Target, the chaperone modulatory protein CbpM from Rhodospirillales (possibly one domain of it): MIRIMEFAARCGVAAGDVDIWVERRWLLPLRDETGPSFSETDLARARLIVELERDLGIDPEAMPVVLSLLDQVHGLRRRMRLLTEALMELPEPHRTALCRRLLEADPDNGGDSGGDRA

Starting binder, a 93-residue minibinder: MTEEEVIRIFNEAFRASKERVAELSKRLKRVLKRPGPDDDPEVAAKRSAFAEEVFEELMEMVEEFFEKLARRNPERAEEYRALFRRFRRRARQ

Modelled complex:
């Protein structure tokens, strides 16, 4: 955990920029008696915010939407990993039955013949 | 929990996850295509590349699932890989 001045220096931004990000809830640092305290996770997210602003030109109106979508991607990655692990832990009869149902339920497996996209 | 209940729950969760992968990929691509304050072609290309990176990350995750199925049943491995390719094609649309 580090303080705002060191955190801002590591991100290559002013401490005032970090204050704005916290106020906008783009960062959610822990708080204690001395103020906000930043983790390595916060540092990674701040570097992402810098990349989105400087390299991708994401403006403040779009930033919350992009960050929310990326958070949902990460959450989905965790969910898919857990489902995969659960599948590998199923007893063989159950796993075999499930795999067969997956193959039968989607013979075209979401190909263009299986559905239209909006 | 009974065998049928386990299979049903897993099947529903996996189907919902597949639909969510496709939805998130499209929503992110759409948001990144929005005109910015400076509609710079180089920035637009960087946005497109970023969206493609996220899409590929999602596809690798789904591919890993089907590859694990293929390893458990080698005689049907190509069927699982074909399922992934069809899923990827639909998700890209």

The site is mostly helical and rich in leucine. Target Leu52, Leu56, Leu69 and Leu70 lie at one end, Leu76 and Met80 in the middle, and Leu87, Leu98 and Leu102 toward the other end, all met by the binder's first two helices. Its third helix lies by target Leu103 and the acidic loop beyond. Mutated residues always belong to the binder.

All structures and binding effects here are model predictions, not experimental findings.

## Position 43

The mutation is isoleucine in place of Val43, which packs on target Leu56 from the second helix. When it is introduced, predicted binding improves. Ile43 keeps that contact, and its extra carbon may fit the leucine more snugly. This mutant becomes the working design.

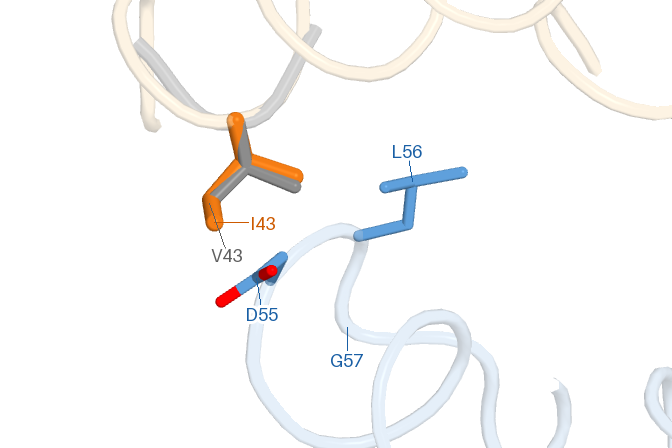
Isoleucine in place of Val43 near target Asp55, Leu56 and Gly57, with the old side chain gray, the new one orange and target residues blue. Here and below, any dashes link polar atoms that lie close in one sampled model; the text goes by what most predictions agree on, which may be fewer bonds.

## Positions 24, 34 and 46

This mutant has phenylalanine in place of Leu24, valine in place of Arg34 and tyrosine in place of Lys46. Leu24 rests on target Gln72, Val73 and Leu76, Arg34 has no steady contact, and Lys46 grazes target Asp55 and Leu56. The combination seems to hurt predicted binding badly and is dropped. No reliable pose emerges. A ring may crowd position 24, but the mutations cannot be separated.

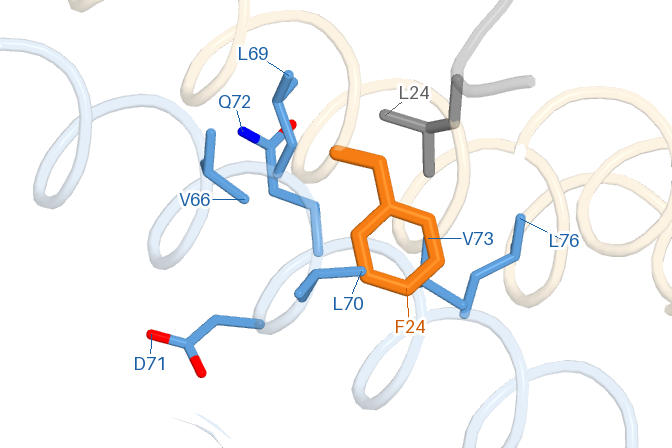
Phenylalanine in place of Leu24, laid onto the earlier pose near target Leu69, Gln72, Val73 and Leu76.

## Position 39

Leucine goes in place of Asp39, a loop residue with no lasting target contact. Relative to the working design, this is predicted to benefit binding, and it is kept. Leu39 also stays clear of the target, so any effect is presumably indirect. Elsewhere, binder Met61 gains packing on target Met80, while binder Arg90 loses a salt bridge to target Asp106.

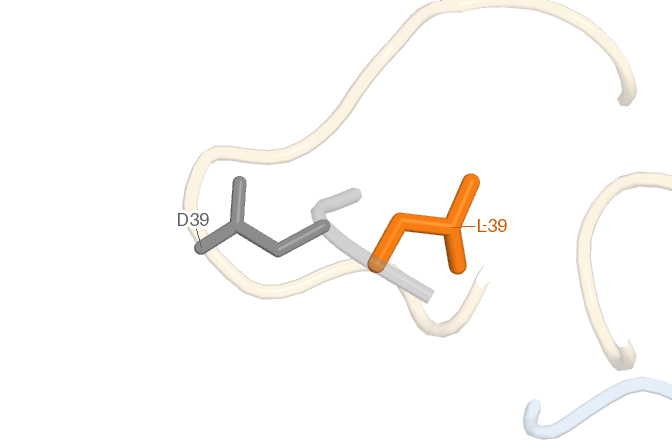
Leucine in place of Asp39, with no target residue near enough to draw.

## Position 61

Isoleucine goes in place of Met61, which lies against target Leu76, Arg77 and Met80. The mutant shows poorer predicted binding and is set aside. Ile61 keeps target Arg77 and Met80 but misses Leu76, so its shorter reach may be a cost in this setting.

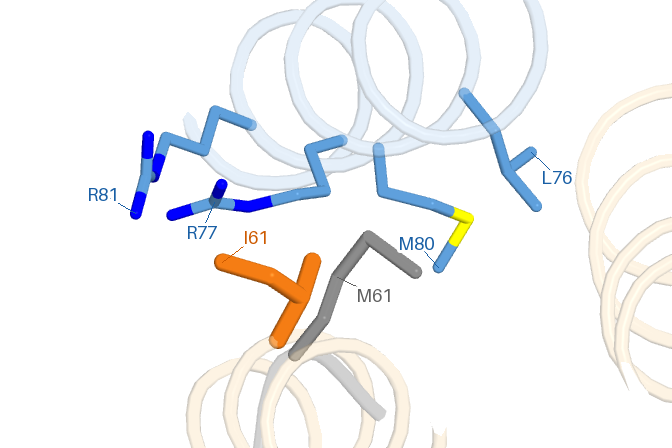
Isoleucine in place of Met61 near target Leu76, Arg77 and Met80.

## Position 20

The mutation is threonine in place of Arg20, which packs on target Leu76 from the first helix. With it, modelled binding weakens, so arginine stays. Thr20 still touches the leucine, and the contacts leave the loss unexplained. Threonine's lower preference for helices could contribute.

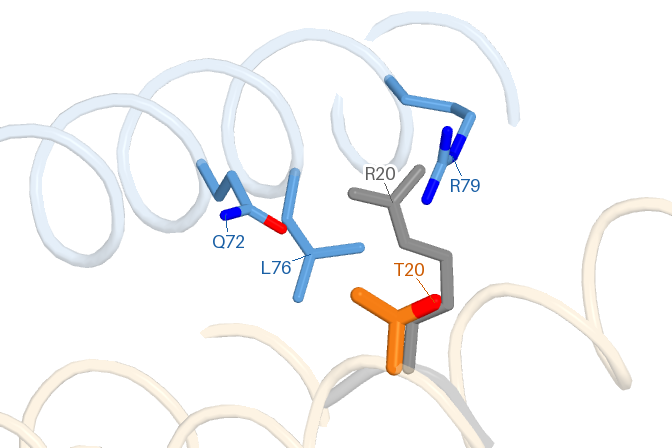
Threonine in place of Arg20 near target Gln72, Leu76 and Arg79.

## Positions 47, 86 and 90

Threonine goes in place of Arg47, glutamate in place of Arg86 and valine in place of Arg90. Arg47 packs on target Leu56 and hydrogen-bonds to the backbone there and at Gly57. The other two rest on target Asp108, Arg90 with a salt bridge. The set seems very harmful to predicted binding and is discarded. The model finds no dependable pose. Lost backbone bonds and an acid facing an acidic loop are both plausible causes.

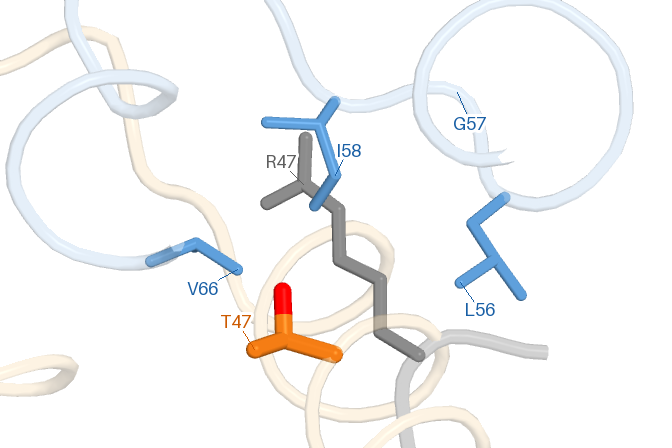
Threonine in place of Arg47 near target Leu56, Gly57 and Ile58.

## Positions 27, 31 and 79

This mutant has methionine in place of Arg27, proline in place of Val31 and tyrosine in place of Glu79. Arg27 and Val31 touch target Leu69, and Glu79 touches target Leu103. The set is predicted to be strongly detrimental and is not kept. The pose shifts: Met27 meets target Val65, Pro31 and Tyr79 hold no steady contact, and binder Phe10 leaves target Leu83 and Leu87. Proline may disrupt the first helix, though it is not tested alone.

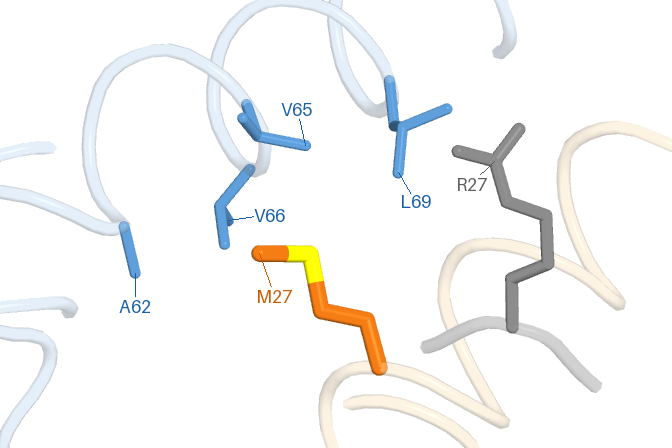
Methionine in place of Arg27 near target Val65 and Leu69, with the old binder laid onto the new pose.

## Position 20 again

Tyrosine goes in place of Arg20, the neighbor of target Leu76. The mutant shows poorer computed binding and is dropped. Tyr20 keeps that contact and adds packing and a hydrogen bond with target Gln72, but binder Ser17 and Met61 both lose target Met80. Arginine's long, flexible chain may suit this spot better than either replacement.

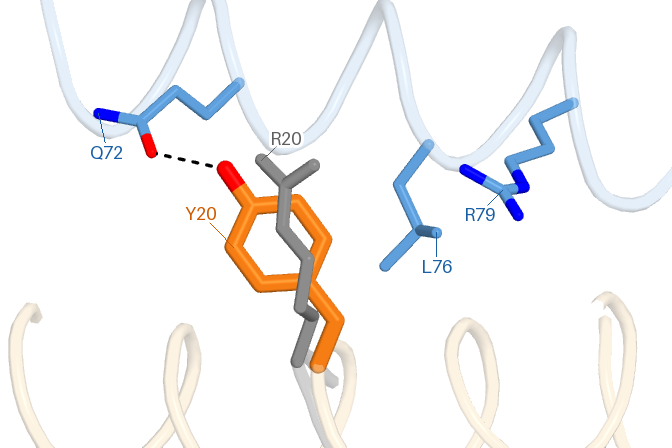
Tyrosine in place of Arg20 near target Gln72, Leu76 and Arg79.

## Position 28

The mutation is phenylalanine in place of Leu28, which sits against target Leu69 and Leu70. When it is introduced, predicted binding weakens sharply, so leucine stays. No convincing pose forms, suggesting that a rigid ring fits poorly against these leucines.

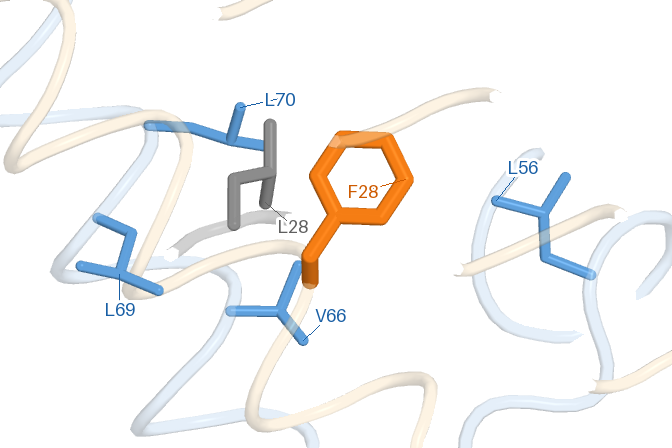
Phenylalanine in place of Leu28, laid onto the earlier pose near target Val66, Leu69 and Leu70.

## Position 28 again

Tyrosine goes in place of Leu28, facing the same target leucines. It seems to hurt modelled binding severely and is discarded. Again there is no trustworthy pose. Since phenylalanine behaves alike, the ring's bulk is a likelier cause than the hydroxyl.

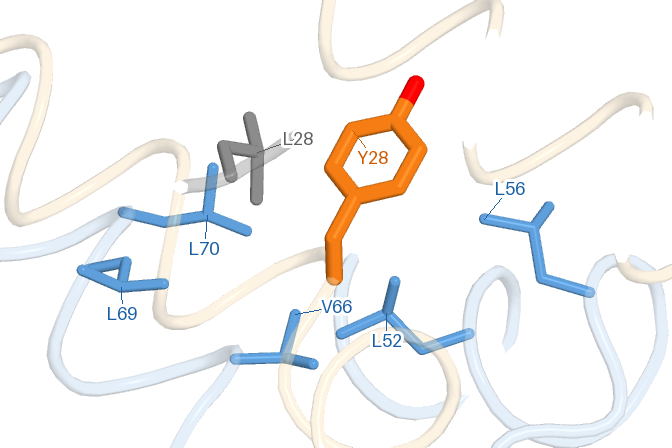
Tyrosine in place of Leu28, laid onto the earlier pose near target Leu56, Leu69 and Leu70.

## Position 50

Lysine goes in place of Phe50, which packs on target Glu51, Leu52, Leu56 and Leu70. The mutation is predicted to be about neutral and is not adopted. Lys50 keeps target Leu56 and forms a salt bridge with Glu51, which may offset the lost hydrophobic packing.

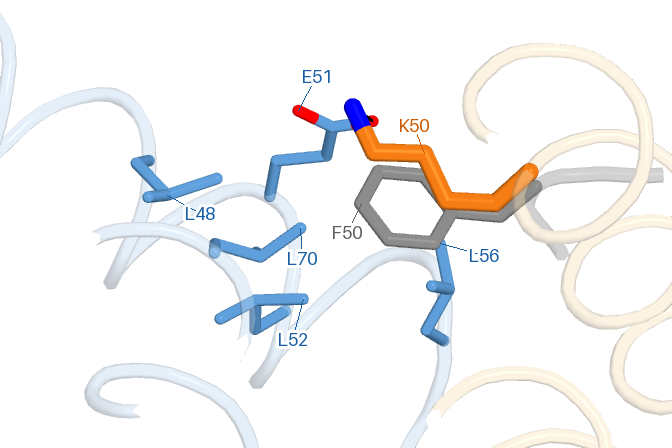
Lysine in place of Phe50 near target Glu51, Leu52, Leu56 and Leu70.

## Position 64

Aspartate goes in place of Glu64, which has no persistent target contact. The mutant shows essentially unchanged predicted binding, and glutamate stays. Asp64 only brushes target Thr84, so shortening this peripheral acid probably matters little.

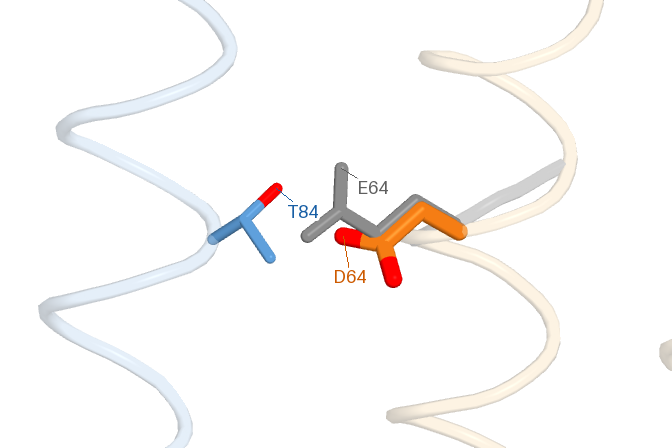
Aspartate in place of Glu64 near target Thr84, with the old binder laid onto the new pose.

## Positions 7, 64 and 86

This mutant has valine in place of Ile7, tyrosine in place of Glu64 and phenylalanine in place of Arg86. Ile7 touches target Ala97, Leu98 and Arg101, Glu64 has no steady partner, and Arg86 rests on target Asp108. With these mutations, predicted binding falls steeply, and none is kept.

Yet contacts grow: Val7 adds target His94, Tyr64 packs on target Thr84 and hydrogen-bonds to Glu85, and Phe86 adds target Pro107. Binder Arg90 loses its salt bridge to target Asp108, so weaker charge pairing there is one possible cause.

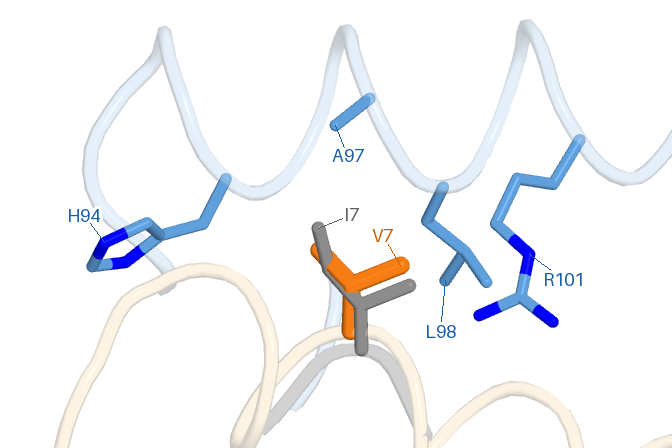
Valine in place of Ile7 near target His94, Ala97, Leu98 and Arg101.

## Positions 24, 61 and 83

Isoleucine goes in place of both Leu24 and Met61, and alanine in place of Leu83. Leu24 touches target Gln72, Val73 and Leu76; Met61 touches target Leu76, Arg77 and Met80; and Leu83 touches target Leu103 and Asp106. The combination seems to help predicted binding and becomes the working design.

Ile24 now meets target Leu69 and Gln72, Ile61 again misses target Leu76, and Ala83 just skims its old partners. Binder Glu57 picks up target Val73. Isoleucine at 61 was unfavorable alone, so the gain presumably comes from the other mutations or from how the set fits together.

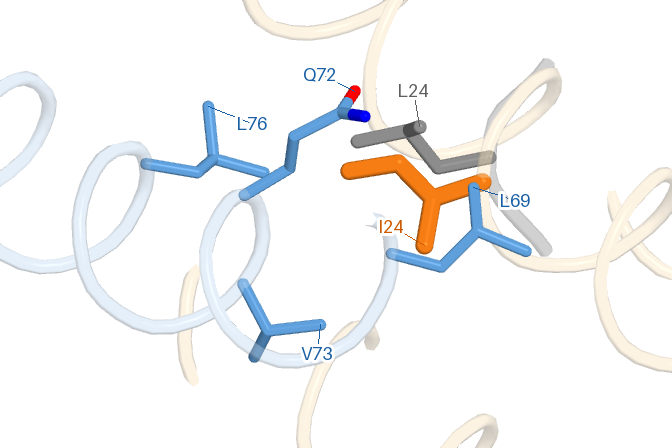
Isoleucine in place of Leu24 near target Leu69, Gln72, Val73 and Leu76.

## Positions 17, 46 and 68

Glycine goes in place of Ser17, arginine in place of Lys46 and alanine in place of Lys68. The old residues touch target Met80, Asp55 and Thr84, respectively. The set is expected to be roughly neutral for binding and is not carried forward. Arg46 adds a hydrogen bond to the backbone of target Asp55, while Gly17 and Ala68 make only glancing contact. Gains and losses may cancel.

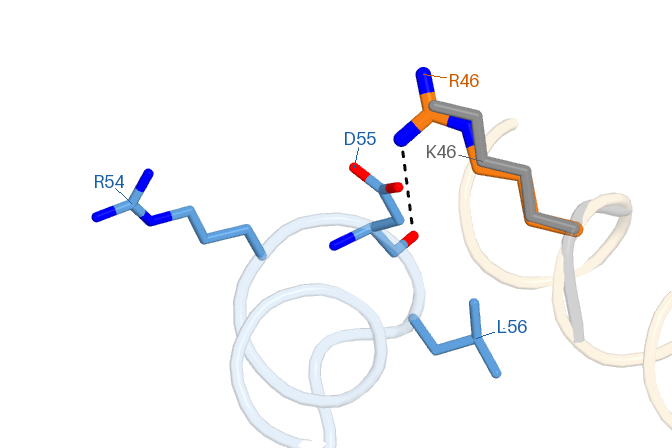
Arginine in place of Lys46 near target Arg54, Asp55 and Leu56.

## Positions 21, 68 and 73

Alanine goes in place of both Val21 and Lys68, and tryptophan in place of Asn73. Val21 touches target Leu76, Lys68 touches target Thr84, and Asn73, in a loop, has no steady contact. The mutant shows about the same predicted binding and is not adopted. Trp73 lies on target Arg95, Thr96 and Cys99, perhaps making up for packing the alanines give up.

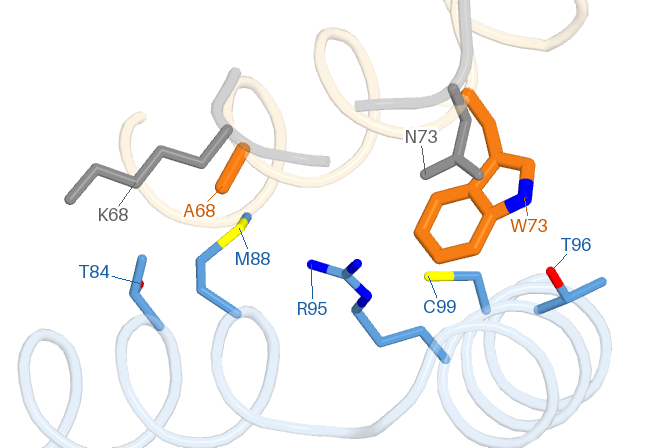
Tryptophan in place of Asn73 and alanine in place of Lys68 near target Thr84, Met88, Arg95, Thr96 and Cys99.

## Position 82

The mutation is arginine in place of Ala82, a third-helix residue without steady target contact. With it, modelled binding is essentially unchanged, and alanine stays. Arg82 finds no lasting partner either, which probably explains the result.

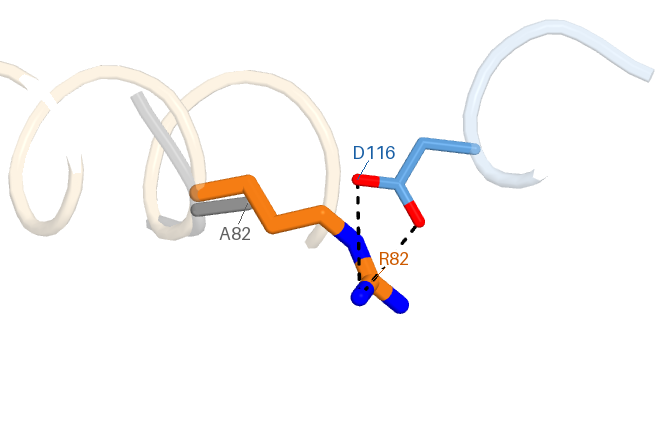
Arginine in place of Ala82 near target Asp116.

## What the predictions favor

The best design carries Ile24, Leu39, Ile43, Ile61 and Ala83. It is predicted to bind far better than the starting binder, with a confidently modelled interface.

Final sequence: MTEEEVIRIFNEAFRASKERVAEISKRLKRVLKRPGPDLDPEIAAKRSAFAEEVFEELMEIVEEFFEKLARRNPERAEEYRAAFRRFRRRARQ

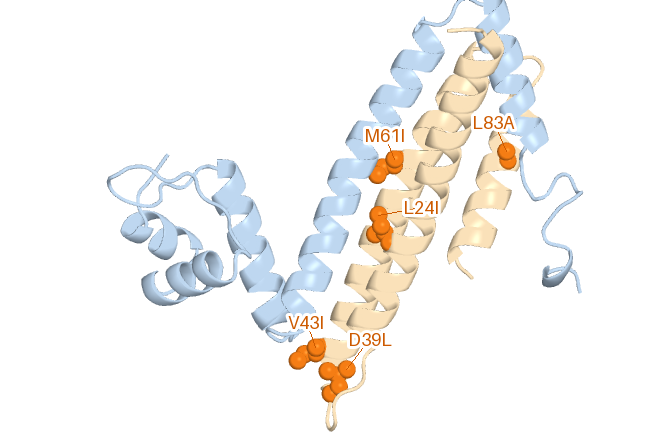
The final complex, with the target pale blue, the binder pale orange and side chains that differ from the start as orange spheres.

The predictions favor a long hydrophobic face with aliphatic side chains at one end: binder Ile24 and Leu28 on target Leu69, and binder Ile43 on target Leu56. Binder Ile61 covers target Met80, though isoleucine is favored there only alongside Ile24 and Ala83. Binder Phe10, Phe14, Phe65 and Leu69, never mutated, cover the patch around target Leu87 and Leu102.

Around this face, the predictions favor keeping the binder's arginines: Arg20 by target Gln72, Arg47 on the backbone of target Leu56 and Gly57, and Arg86 and Arg90 against target Asp106 and Asp108. Only Arg20 is tested alone. Binder position 50 accepts phenylalanine or lysine, and the substitutions tried singly at 64 and 82 matter little.

The predictions disfavor aromatic rings at binder position 28 and threonine or tyrosine at 20. Phenylalanine at 24 and proline at 31 are suspect, though seen only in combinations. Extra contacts alone do not ensure better predicted binding.